The target is a DUF3785 domain-containing protein from Eubacteriales.

Target sequence: MSYKFTFEEKEYDLNEEKLVGFFNDEENEILGIDENKILDMLNNSTEVDFEKTYYKEVCENCLAGKAEKKKVFDYLEYYFYVYSKNGTYVSSNISNEYDGLSFTRLERQKTVDTSYIVTINVCAHCGDFTIEIEKFEL

Starting nanobody, numbered sequentially rather than by an antibody scheme: QVQLVETGGGLVQPGGSLRLSCTASGFEIDLGRTTWYRQAPGKQRELVAVISHSGTKANYTDSVRGRFTISRDNTKNMVYLQMNSLKPEDTAVYYCNVGFRFSWGQGTQVTVSS

Here is the predicted structure of the unmutated complex.
């Protein structure tokens, strides 16, 4: 599975070979979600909008900016929310599974009970990326 | 040097207010989201609030919703956490971060006790 996008006239291809880390909240792990599921969510969404950000550590693959002695390094970031019931993925704010109903509405219906923030960071130079999932009790 | 510095903590009585500041040096704070975390003694660091790079979207953990407000002033390279109606359970060291993997600073201590 891959997700392709363009940022500032450069093409990026997020795929299994470019994934350098997948971090599921160690103490509050969400089940039923992996890289392929997240890339599928991105492909089926019209709301994905990566933005430029900085990261304090250089990309270990390409080392872009190290020779110029930069103190922060260029990345692209997109974040969104996923919701679970009894520890297993149910929906997200970018999916159409429940007609875009909010976390509050879904929680009131007892369809979900927990929320997480998902962060995708992409090296702006080589396209290596990480996915990080962290509990965020909305 | 590139760092995030938290200020504005202190000792306050229950029901009081504090305003925390997150100041970036060496880079512009507005290019990514800003997140406030807190860590109470003996507990894991927890997410408190997040604000988008533009300042137009914010979310809060349920225990602070309605009492805390996150905001940004990109002209001052700062993000704020306004904390009202403080409770003893809000006692913690508060940290800010940009994106998700910046090194943690020393934080700012908030103590709520009578």
């Amino acid at each position: 599975m891959s997700y392709k996008f363009t940022f500032e006239e450069k093409e990026y291809d997020l795929n299994e070979e470019k994934l350098v880390g997948f971090f599921n909240d160690e103490e509050n792990e969400i089940l039923g979600i992996d890289e392929n599921k997240i890339l599928d969510m991105l492909n089926n969404s019209t709301e994905v909008d990566f933005e430029k950000t900085y990261y304090k550590e250089v990309c270990e693959n390409c080392l872009a900016g190290k020779a110029e002695k930069k103190k922060v390094f260029d990345y692209l970031e997109y974040y969104f929310y996923v919701y679970s019931k009894n520890g297993t993925y149910v929906s997200s704010n970018i999916s159409n599974e429940y007609d875009g109903l909010s976390f509050t509405r879904l929680e009131r219906q007892k369809t979900v009970d927990t929320s997480y923030i998902v962060t995708i960071n992409v090296c702006a130079h080589c396209g290596d990326f990480t996915i990080e999932i962290e509990k965020f009790e909305l | 040097q590139v760092q995030l510095v938290e200020t504005g903590g202190g000792l306050v009585q229950p029901g009081g207010s504090l305003r925390l500041s997150c100041t970036a040096s060496g880079f512009e704070i507005d290019l990514g989201r800003t997140t406030w975390y807190r860590q109470a003694p003996g507990k894991q660091r927890e997410l408190v609030a997040v604000i988008s790079h533009s300042g137009t979207k914010a979310n809060y953990t349920d225990s602070v919703r309605g009492r805390f407000t996150i905001s940004r002033d990109n002209t001052k390279n700062m993000v704020y956490l306004q904390m009202n109606s403080l409770k003893p359970e809000d006692t913690a060291v508060y940290y800010c971060n940009v994106g998700f993997r910046f090194s943690w600073g020393q934080g700012t201590q908030v103590t709520v006790s009578s």

All structures and outcomes below are computed predictions, and none has been tested experimentally.

## Step 1: G99D and R101L

By the model's reckoning, G99D with R101L in CDR3 gives a far weaker binder than the starting design. Originally, binder G99 grazes target E77, and binder R101 rests against target F23 and Y55. The variant cannot be placed reliably and is dropped. An aspartate near the acidic E77 may be repelled, but the two substitutions cannot be judged separately.

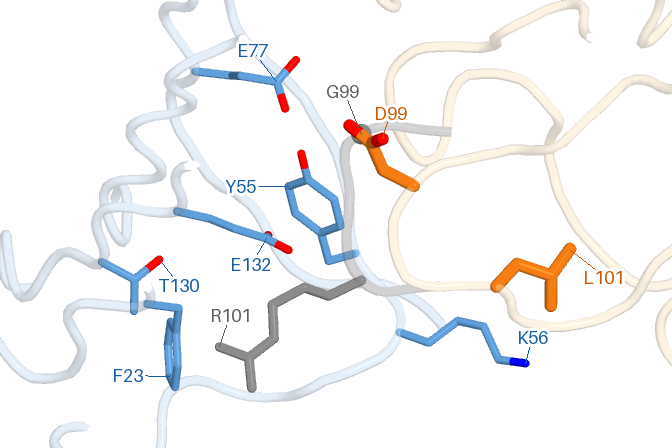
G99D and R101L, with old side chains in gray, new ones in orange and target residues, including F23, Y55 and E77, in blue. These views use one predicted model apiece and draw its polar contacts as dashes; the text counts only contacts that most of the models share.

## Step 2: G99R and F100M

With G99R and F100M, the predicted interaction is severely undermined. Binder F100 lies against target N121 and E132 in the starting design, and no dependable binding mode emerges for the variant. Arginine may crowd the space at position 99, or flexible methionine may replace the ring poorly. The starting sequence remains the working design.

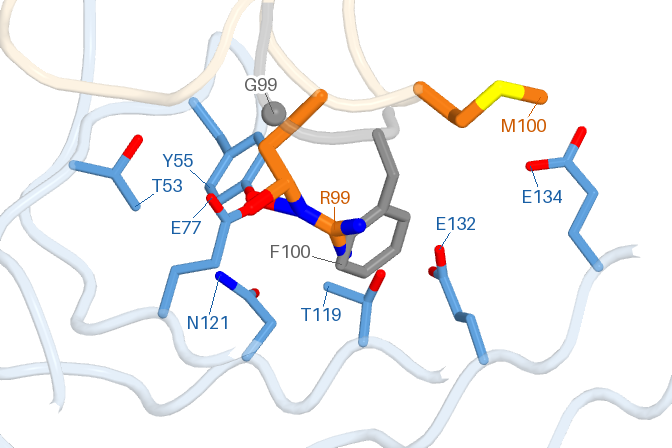
G99R and F100M with target E77, N121 and E132.

## Step 3: G32N

Should the binder carry G32N in CDR1, its affinity is expected to rise sharply. The glycine only brushes target K52, T53 and E77, whereas asparagine hydrogen-bonds to target T53 and the backbone of Y54. Neighboring binder L31 gains a backbone hydrogen bond to T53, although framework Q44 loses its bond to target E27. The small amide probably anchors the loop by pairing with polar groups along this target strand. G32N enters the working design.

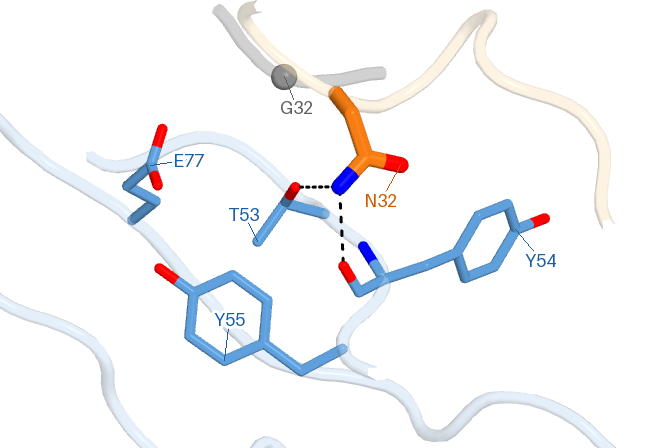
G32N with target T53, Y54, Y55 and E77.

## Step 4: G99K and F100G

The G99K, F100G variant is modelled as a much weaker binder than the working design. Beforehand, binder G99 lightly touches target Y55, and binder F100 sits against target E132 and E134. The variant has no reliable placement and is set aside. It removes a ring and adds a positive charge near binder R101, either of which might unsettle this version of CDR3.

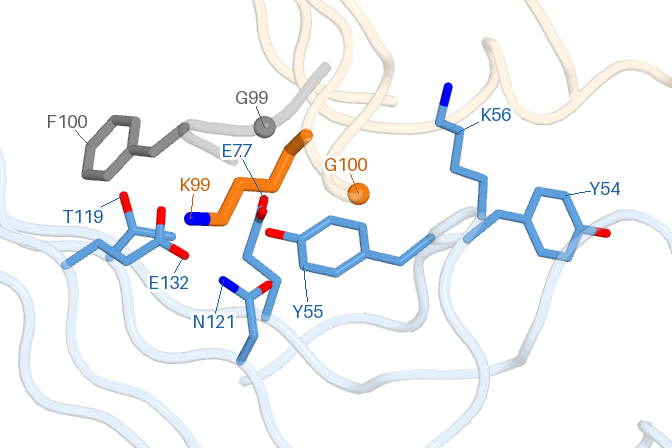
F100G and G99K laid onto the earlier design's pose, with target Y55, E77 and E132.

## Step 5: N32H, V50E, F100I and F102Y

Together, N32H, V50E, F100I and F102Y greatly weaken the computed interaction. All four replace contact residues: binder N32 bonds to target T53 and Y54, while V50 meets target F136, F100 target E132 and E134, and F102 target Y55 and K56. No trustworthy complex results, and the set is discarded. Losing the asparagine's bonds and placing a charge beside the nonpolar F136 are both plausible costs.

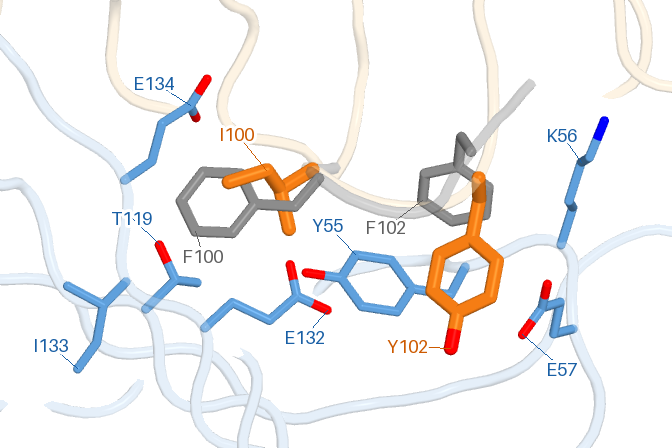
F100I and F102Y laid onto the earlier design's pose, with target Y55, K56, E132 and E134.

## Step 6: F100W and F102V

If the binder takes F100W and F102V, its predicted affinity falls. Binder position 100 shifts from target E132 and E134 to target Y55 and K56, the surface previously covered by binder F102. The smaller V102 hardly reaches target E57. One ring thus appears to do the work formerly shared by two, and neither substitution is kept.

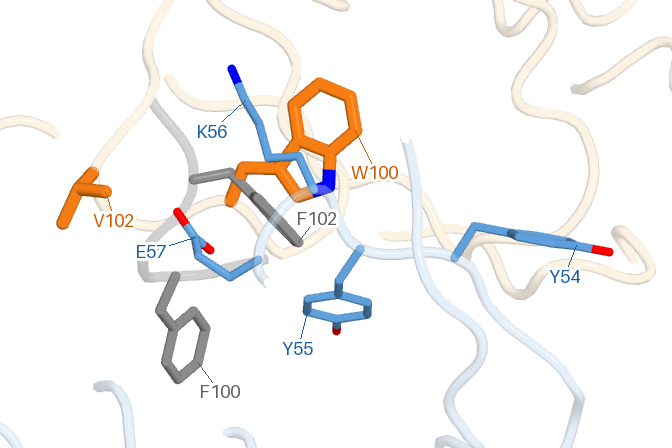
F100W and F102V, with the old binder laid onto the new pose beside target Y55, K56 and E57.

## Step 7: N59D, V98P, R101P and S103T

The model rates the N59D, V98P, R101P, S103T variant a far weaker binder. In the working design, binder N59 hydrogen-bonds to target Y81, binder R101 forms a salt bridge with target E132, and binder S103 bonds to target K56. The variant's position is uncertain, and it is not retained. Besides endangering those polar contacts, it adds two prolines that could distort the CDR3 backbone.

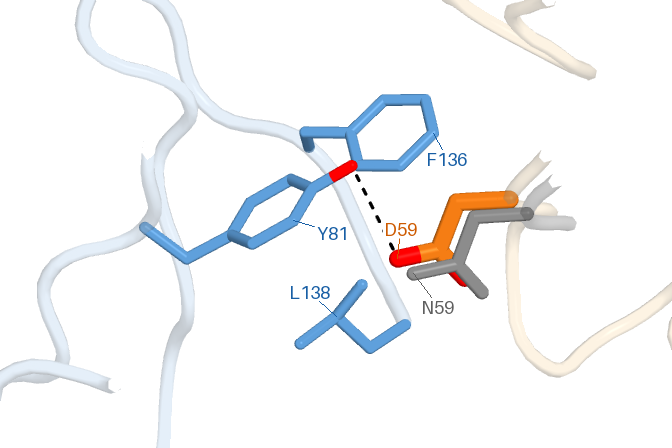
N59D with target Y81, F136 and L138.

## Step 8: L31D and V50L

Due to L31D and V50L, the modelled interaction is badly undermined. Binder L31 lies against target K52 and Y54, and binder V50 against target F136, but their replacements yield no credible complex. Aspartate may be a poor partner for the tyrosine ring, or the longer leucine may fit badly beside F136. Both are dropped.

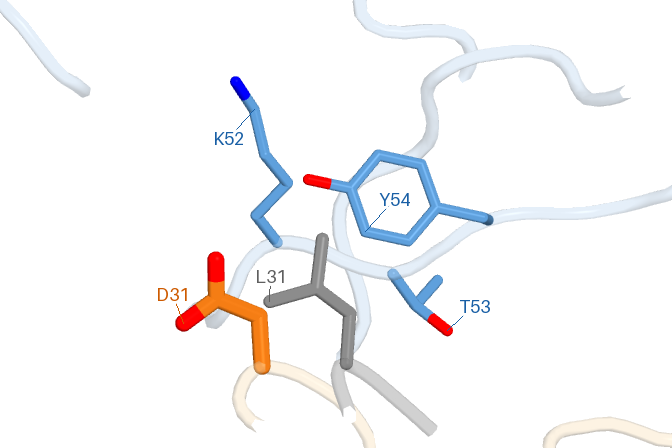
L31D with target K52, T53 and Y54.

## Step 9: K57D and R101L

With K57D and R101L, affinity is predicted to rise substantially. Binder position 57, in CDR2, has no persistent target contact before or after. At binder position 101, the salt bridge to target E132 gives way to leucine packing against target Y55, and binder F100 gains contact with target T130. Nonpolar packing may be worth more here than the ion pair, though K57D could also contribute indirectly. Both join the working design, which suggests that R101L alone was not the problem in step 1.

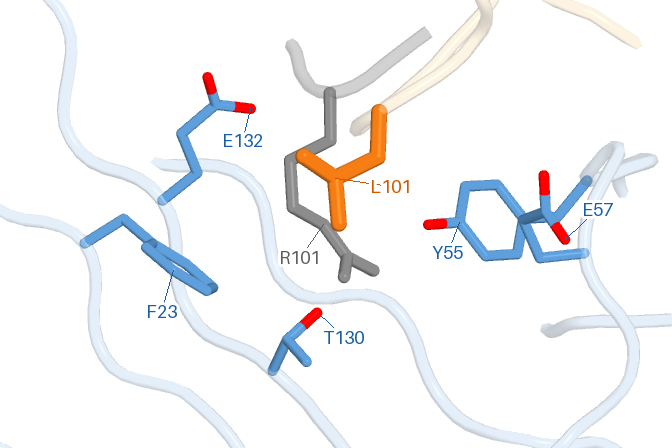
R101L with target F23, Y55, T130 and E132.

## Step 10: L31W, S52N, G99K and F100G

By the model's estimate, the L31W, S52N, G99K, F100G variant binds more strongly than the working design. Binder K99 lies along target Y55 and forms a salt bridge with target E132. Binder G100 gives up the ring's packing but makes a backbone-to-backbone hydrogen bond with target K56. Binder W31 keeps the contacts with target T53 and Y54, while N52, like the serine, only skims target Y79.

All four are carried forward. The same CDR3 pair fared badly in step 4, so context matters. One possibility is that removing binder R101 frees E132 for the lysine, although the two variants also differ at positions 31, 52 and 57.

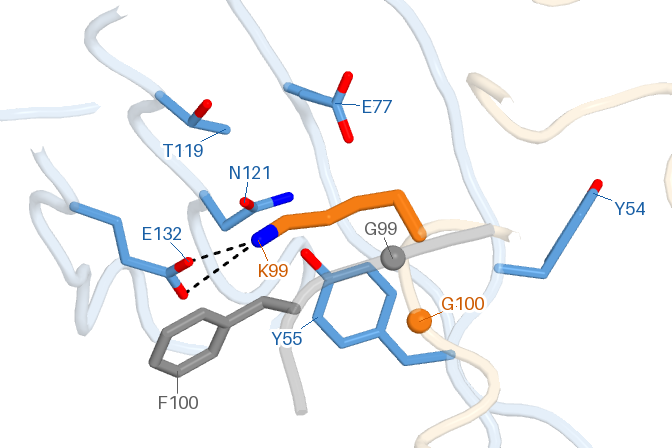
F100G and G99K, with the old binder laid onto the new pose beside target Y55, E77 and E132.

## Step 11: R33S and G100L

R33S and G100L strongly erode the predicted interaction. Binder R33 forms a salt bridge with target E77, contacts Y79 and hydrogen-bonds to T119. Serine still reaches E77 and Y79, but loses the charge pairing and T119. Binder L100 meets target Y55 and N121 in place of the backbone bond to K56, and binder K99 loses its salt bridge. The added packing apparently cannot repay these polar losses, and the working design stands.

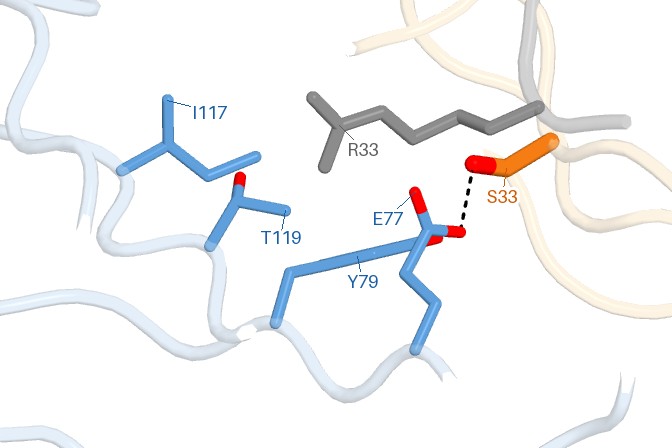
R33S with target E77, Y79 and T119.

## Step 12: H53K and T56S

Should CDR2 carry H53K and T56S, the computed affinity falls. Binder H53 hydrogen-bonds to target E51, whereas lysine bonds to the backbone of target K52 instead of pairing with the acid. Binder position 56 makes no lasting contact either way. CDR1 contacts also shift, with binder F27 leaving target K56 and V72, so the cost may extend beyond the E51 bond. Neither substitution is adopted.

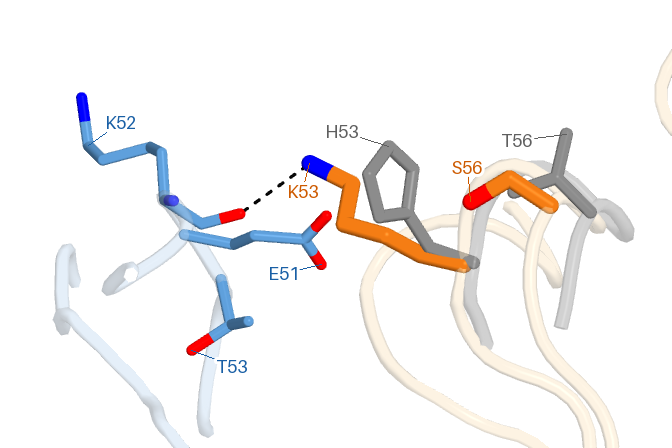
H53K and T56S with target E51, K52 and T53.

## Step 13: N32F

The N32F variant is predicted to be a far weaker binder. Phenylalanine leans on target Y54 but cannot make the asparagine's hydrogen bonds to target T53 and the Y54 backbone. Binder F27 and K99 also lose some packing partners. Taken with step 3, this single substitution suggests that position 32 needs hydrogen bonding more than bulk, and N32 stays.

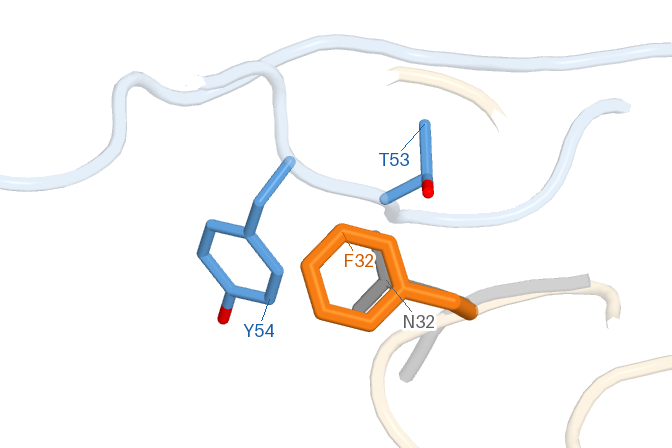
N32F with target T53 and Y54.

## Step 14: I51A, N52D, D57M and F102L

Owing to I51A, N52D, D57M and F102L, the modelled interaction weakens. The three CDR2 residues originally just brush target Y79, and the new D52 adds a backbone hydrogen bond to it. Binder L102 keeps contact with target E57 but loses target Y55, as does binder K99. Uncovering that tyrosine may outweigh the gains in CDR2, though no substitution is isolated. The set is dropped.

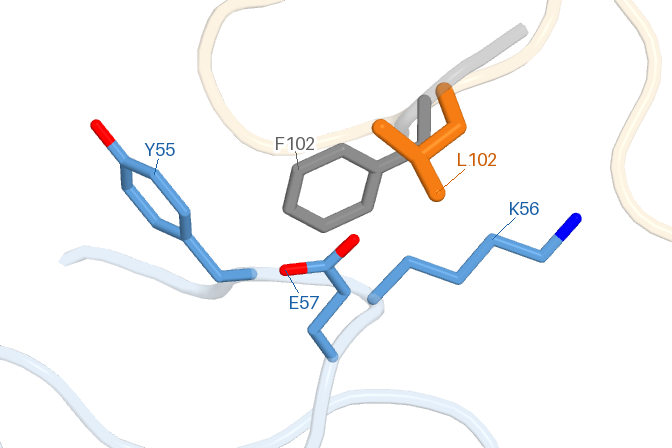
F102L with target Y55, K56 and E57.

## Step 15: F27E and G100P

With F27E and G100P, affinity is expected to drop steeply. Binder F27 rests on target K56 and V72, while glutamate there finds no stable partner. Binder P100 touches target Y55 and N121, but the backbone bond to target K56 disappears, plausibly because proline is rigid and lacks an amide hydrogen. Either loss could account for the result, and neither substitution is kept.

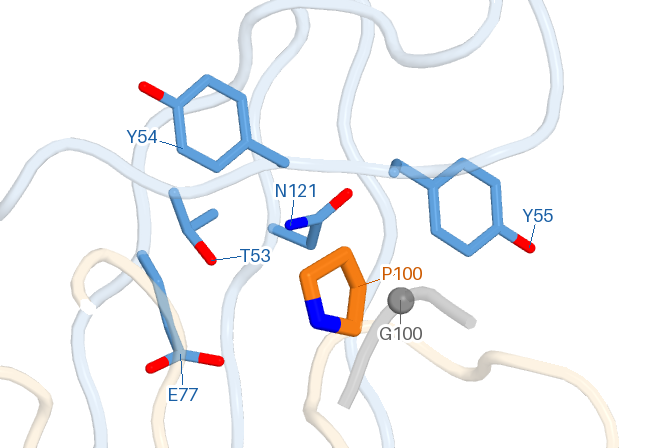
G100P with target Y54, Y55 and N121.

## Step 16: N52G

In the model, the N52G variant binds about as well as the working design. Both residues make only marginal contact with target Y79, so this side chain seems to contribute little. New hydrogen bonds from binder D57 to target Y79 and from binder S103 to target K56 bring no clear benefit. The working design retains N52.

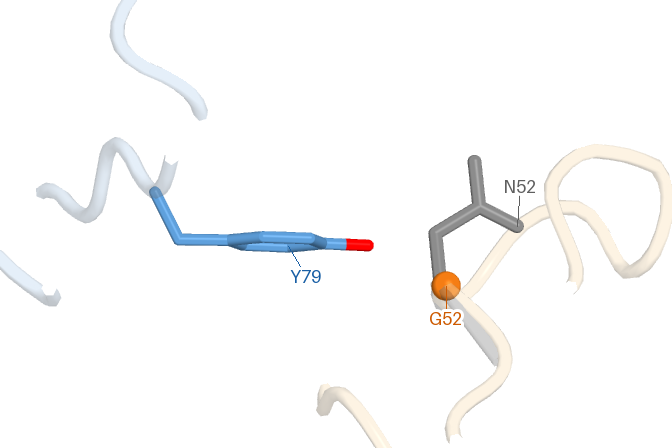
N52G with target Y79.

## Step 17: F27H, R33F, N59I and K99R

F27H, R33F, N59I and K99R severely undermine the predicted interaction. The variant has no well-defined placement and is discarded. Phenylalanine cannot reproduce binder R33's salt bridge to target E77, nor isoleucine binder N59's hydrogen bond to target Y81. The other substitutions may disturb packing on target V72 and pairing with target E132, but their shares cannot be separated.

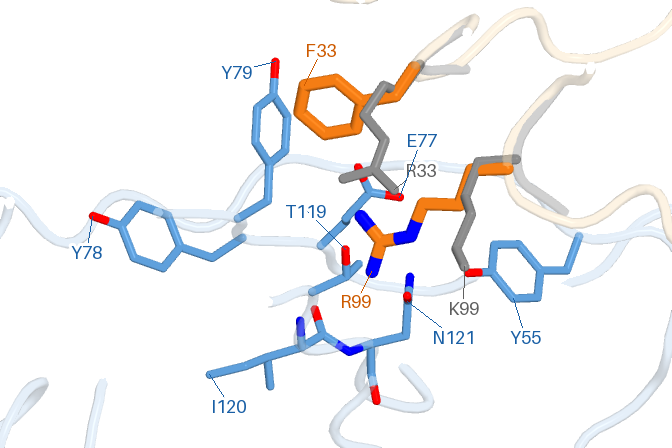
K99R and R33F laid onto the earlier design's pose, with target Y55, E77, Y79 and T119.

## Step 18: N52G and L101V

Should the binder carry N52G and L101V, its predicted affinity falls sharply. N52G alone is neutral in step 16, which points to L101V, at least in this pairing. The contacts do not explain the loss, since leucine and valine at binder position 101 both merely graze target K56. The working design is unchanged.

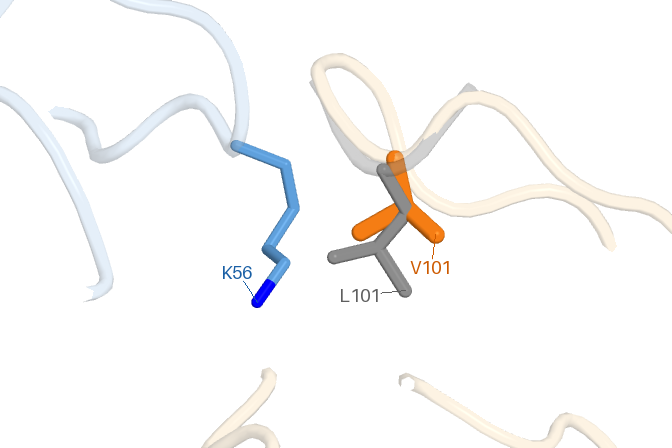
L101V with target K56.

## Final design

The best design is the one from step 10, which carries L31W, G32N, S52N, K57D, G99K, F100G and R101L. It is predicted to bind far more strongly than the starting nanobody, through a confidently modelled interface.

Final sequence: QVQLVETGGGLVQPGGSLRLSCTASGFEIDWNRTTWYRQAPGKQRELVAVINHSGTDANYTDSVRGRFTISRDNTKNMVYLQMNSLKPEDTAVYYCNVKGLFSWGQGTQVTVSS

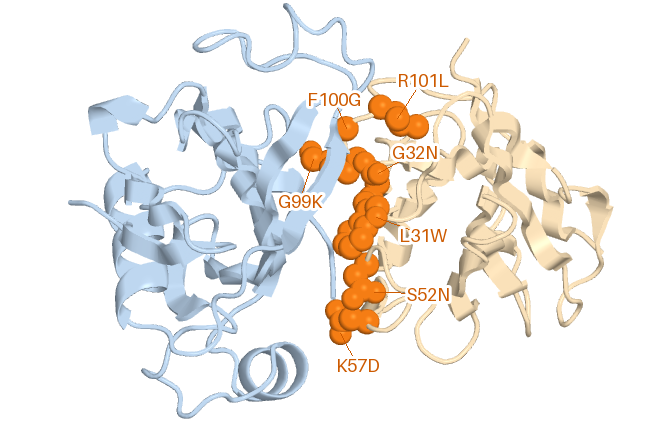
The final complex, with the target in pale blue, the binder in pale orange and side chains that differ from the start as orange spheres.

## What the predictions favor

The predictions favor a binder that meets the target's strands with well-placed polar groups. The clearest case is asparagine at binder position 32, bonding to target T53 and Y54. Evidence from combined substitutions supports arginine at 33 for target E77 and T119, histidine at 53 for target E51, and asparagine at 59 for target Y81. Lysine at 99 with glycine at 100 engages target E132 and the K56 backbone, but this pair is favored only in the later background, which includes L101.

Nonpolar side chains surround these bonds: binder F27 on target K56 and V72, W31 on target Y54, F102 on target Y55, and L47 and V50 on target F136. Leucine is preferred to valine at binder position 101, while position 52 tolerates glycine.

The predictions disfavor glycine or phenylalanine at binder position 32. They also go against variants with acidic residues at 27, 31 or 50, prolines in CDR3, smaller aliphatic residues at 102 or a replacement for R33, although each of these changes is tested only alongside others.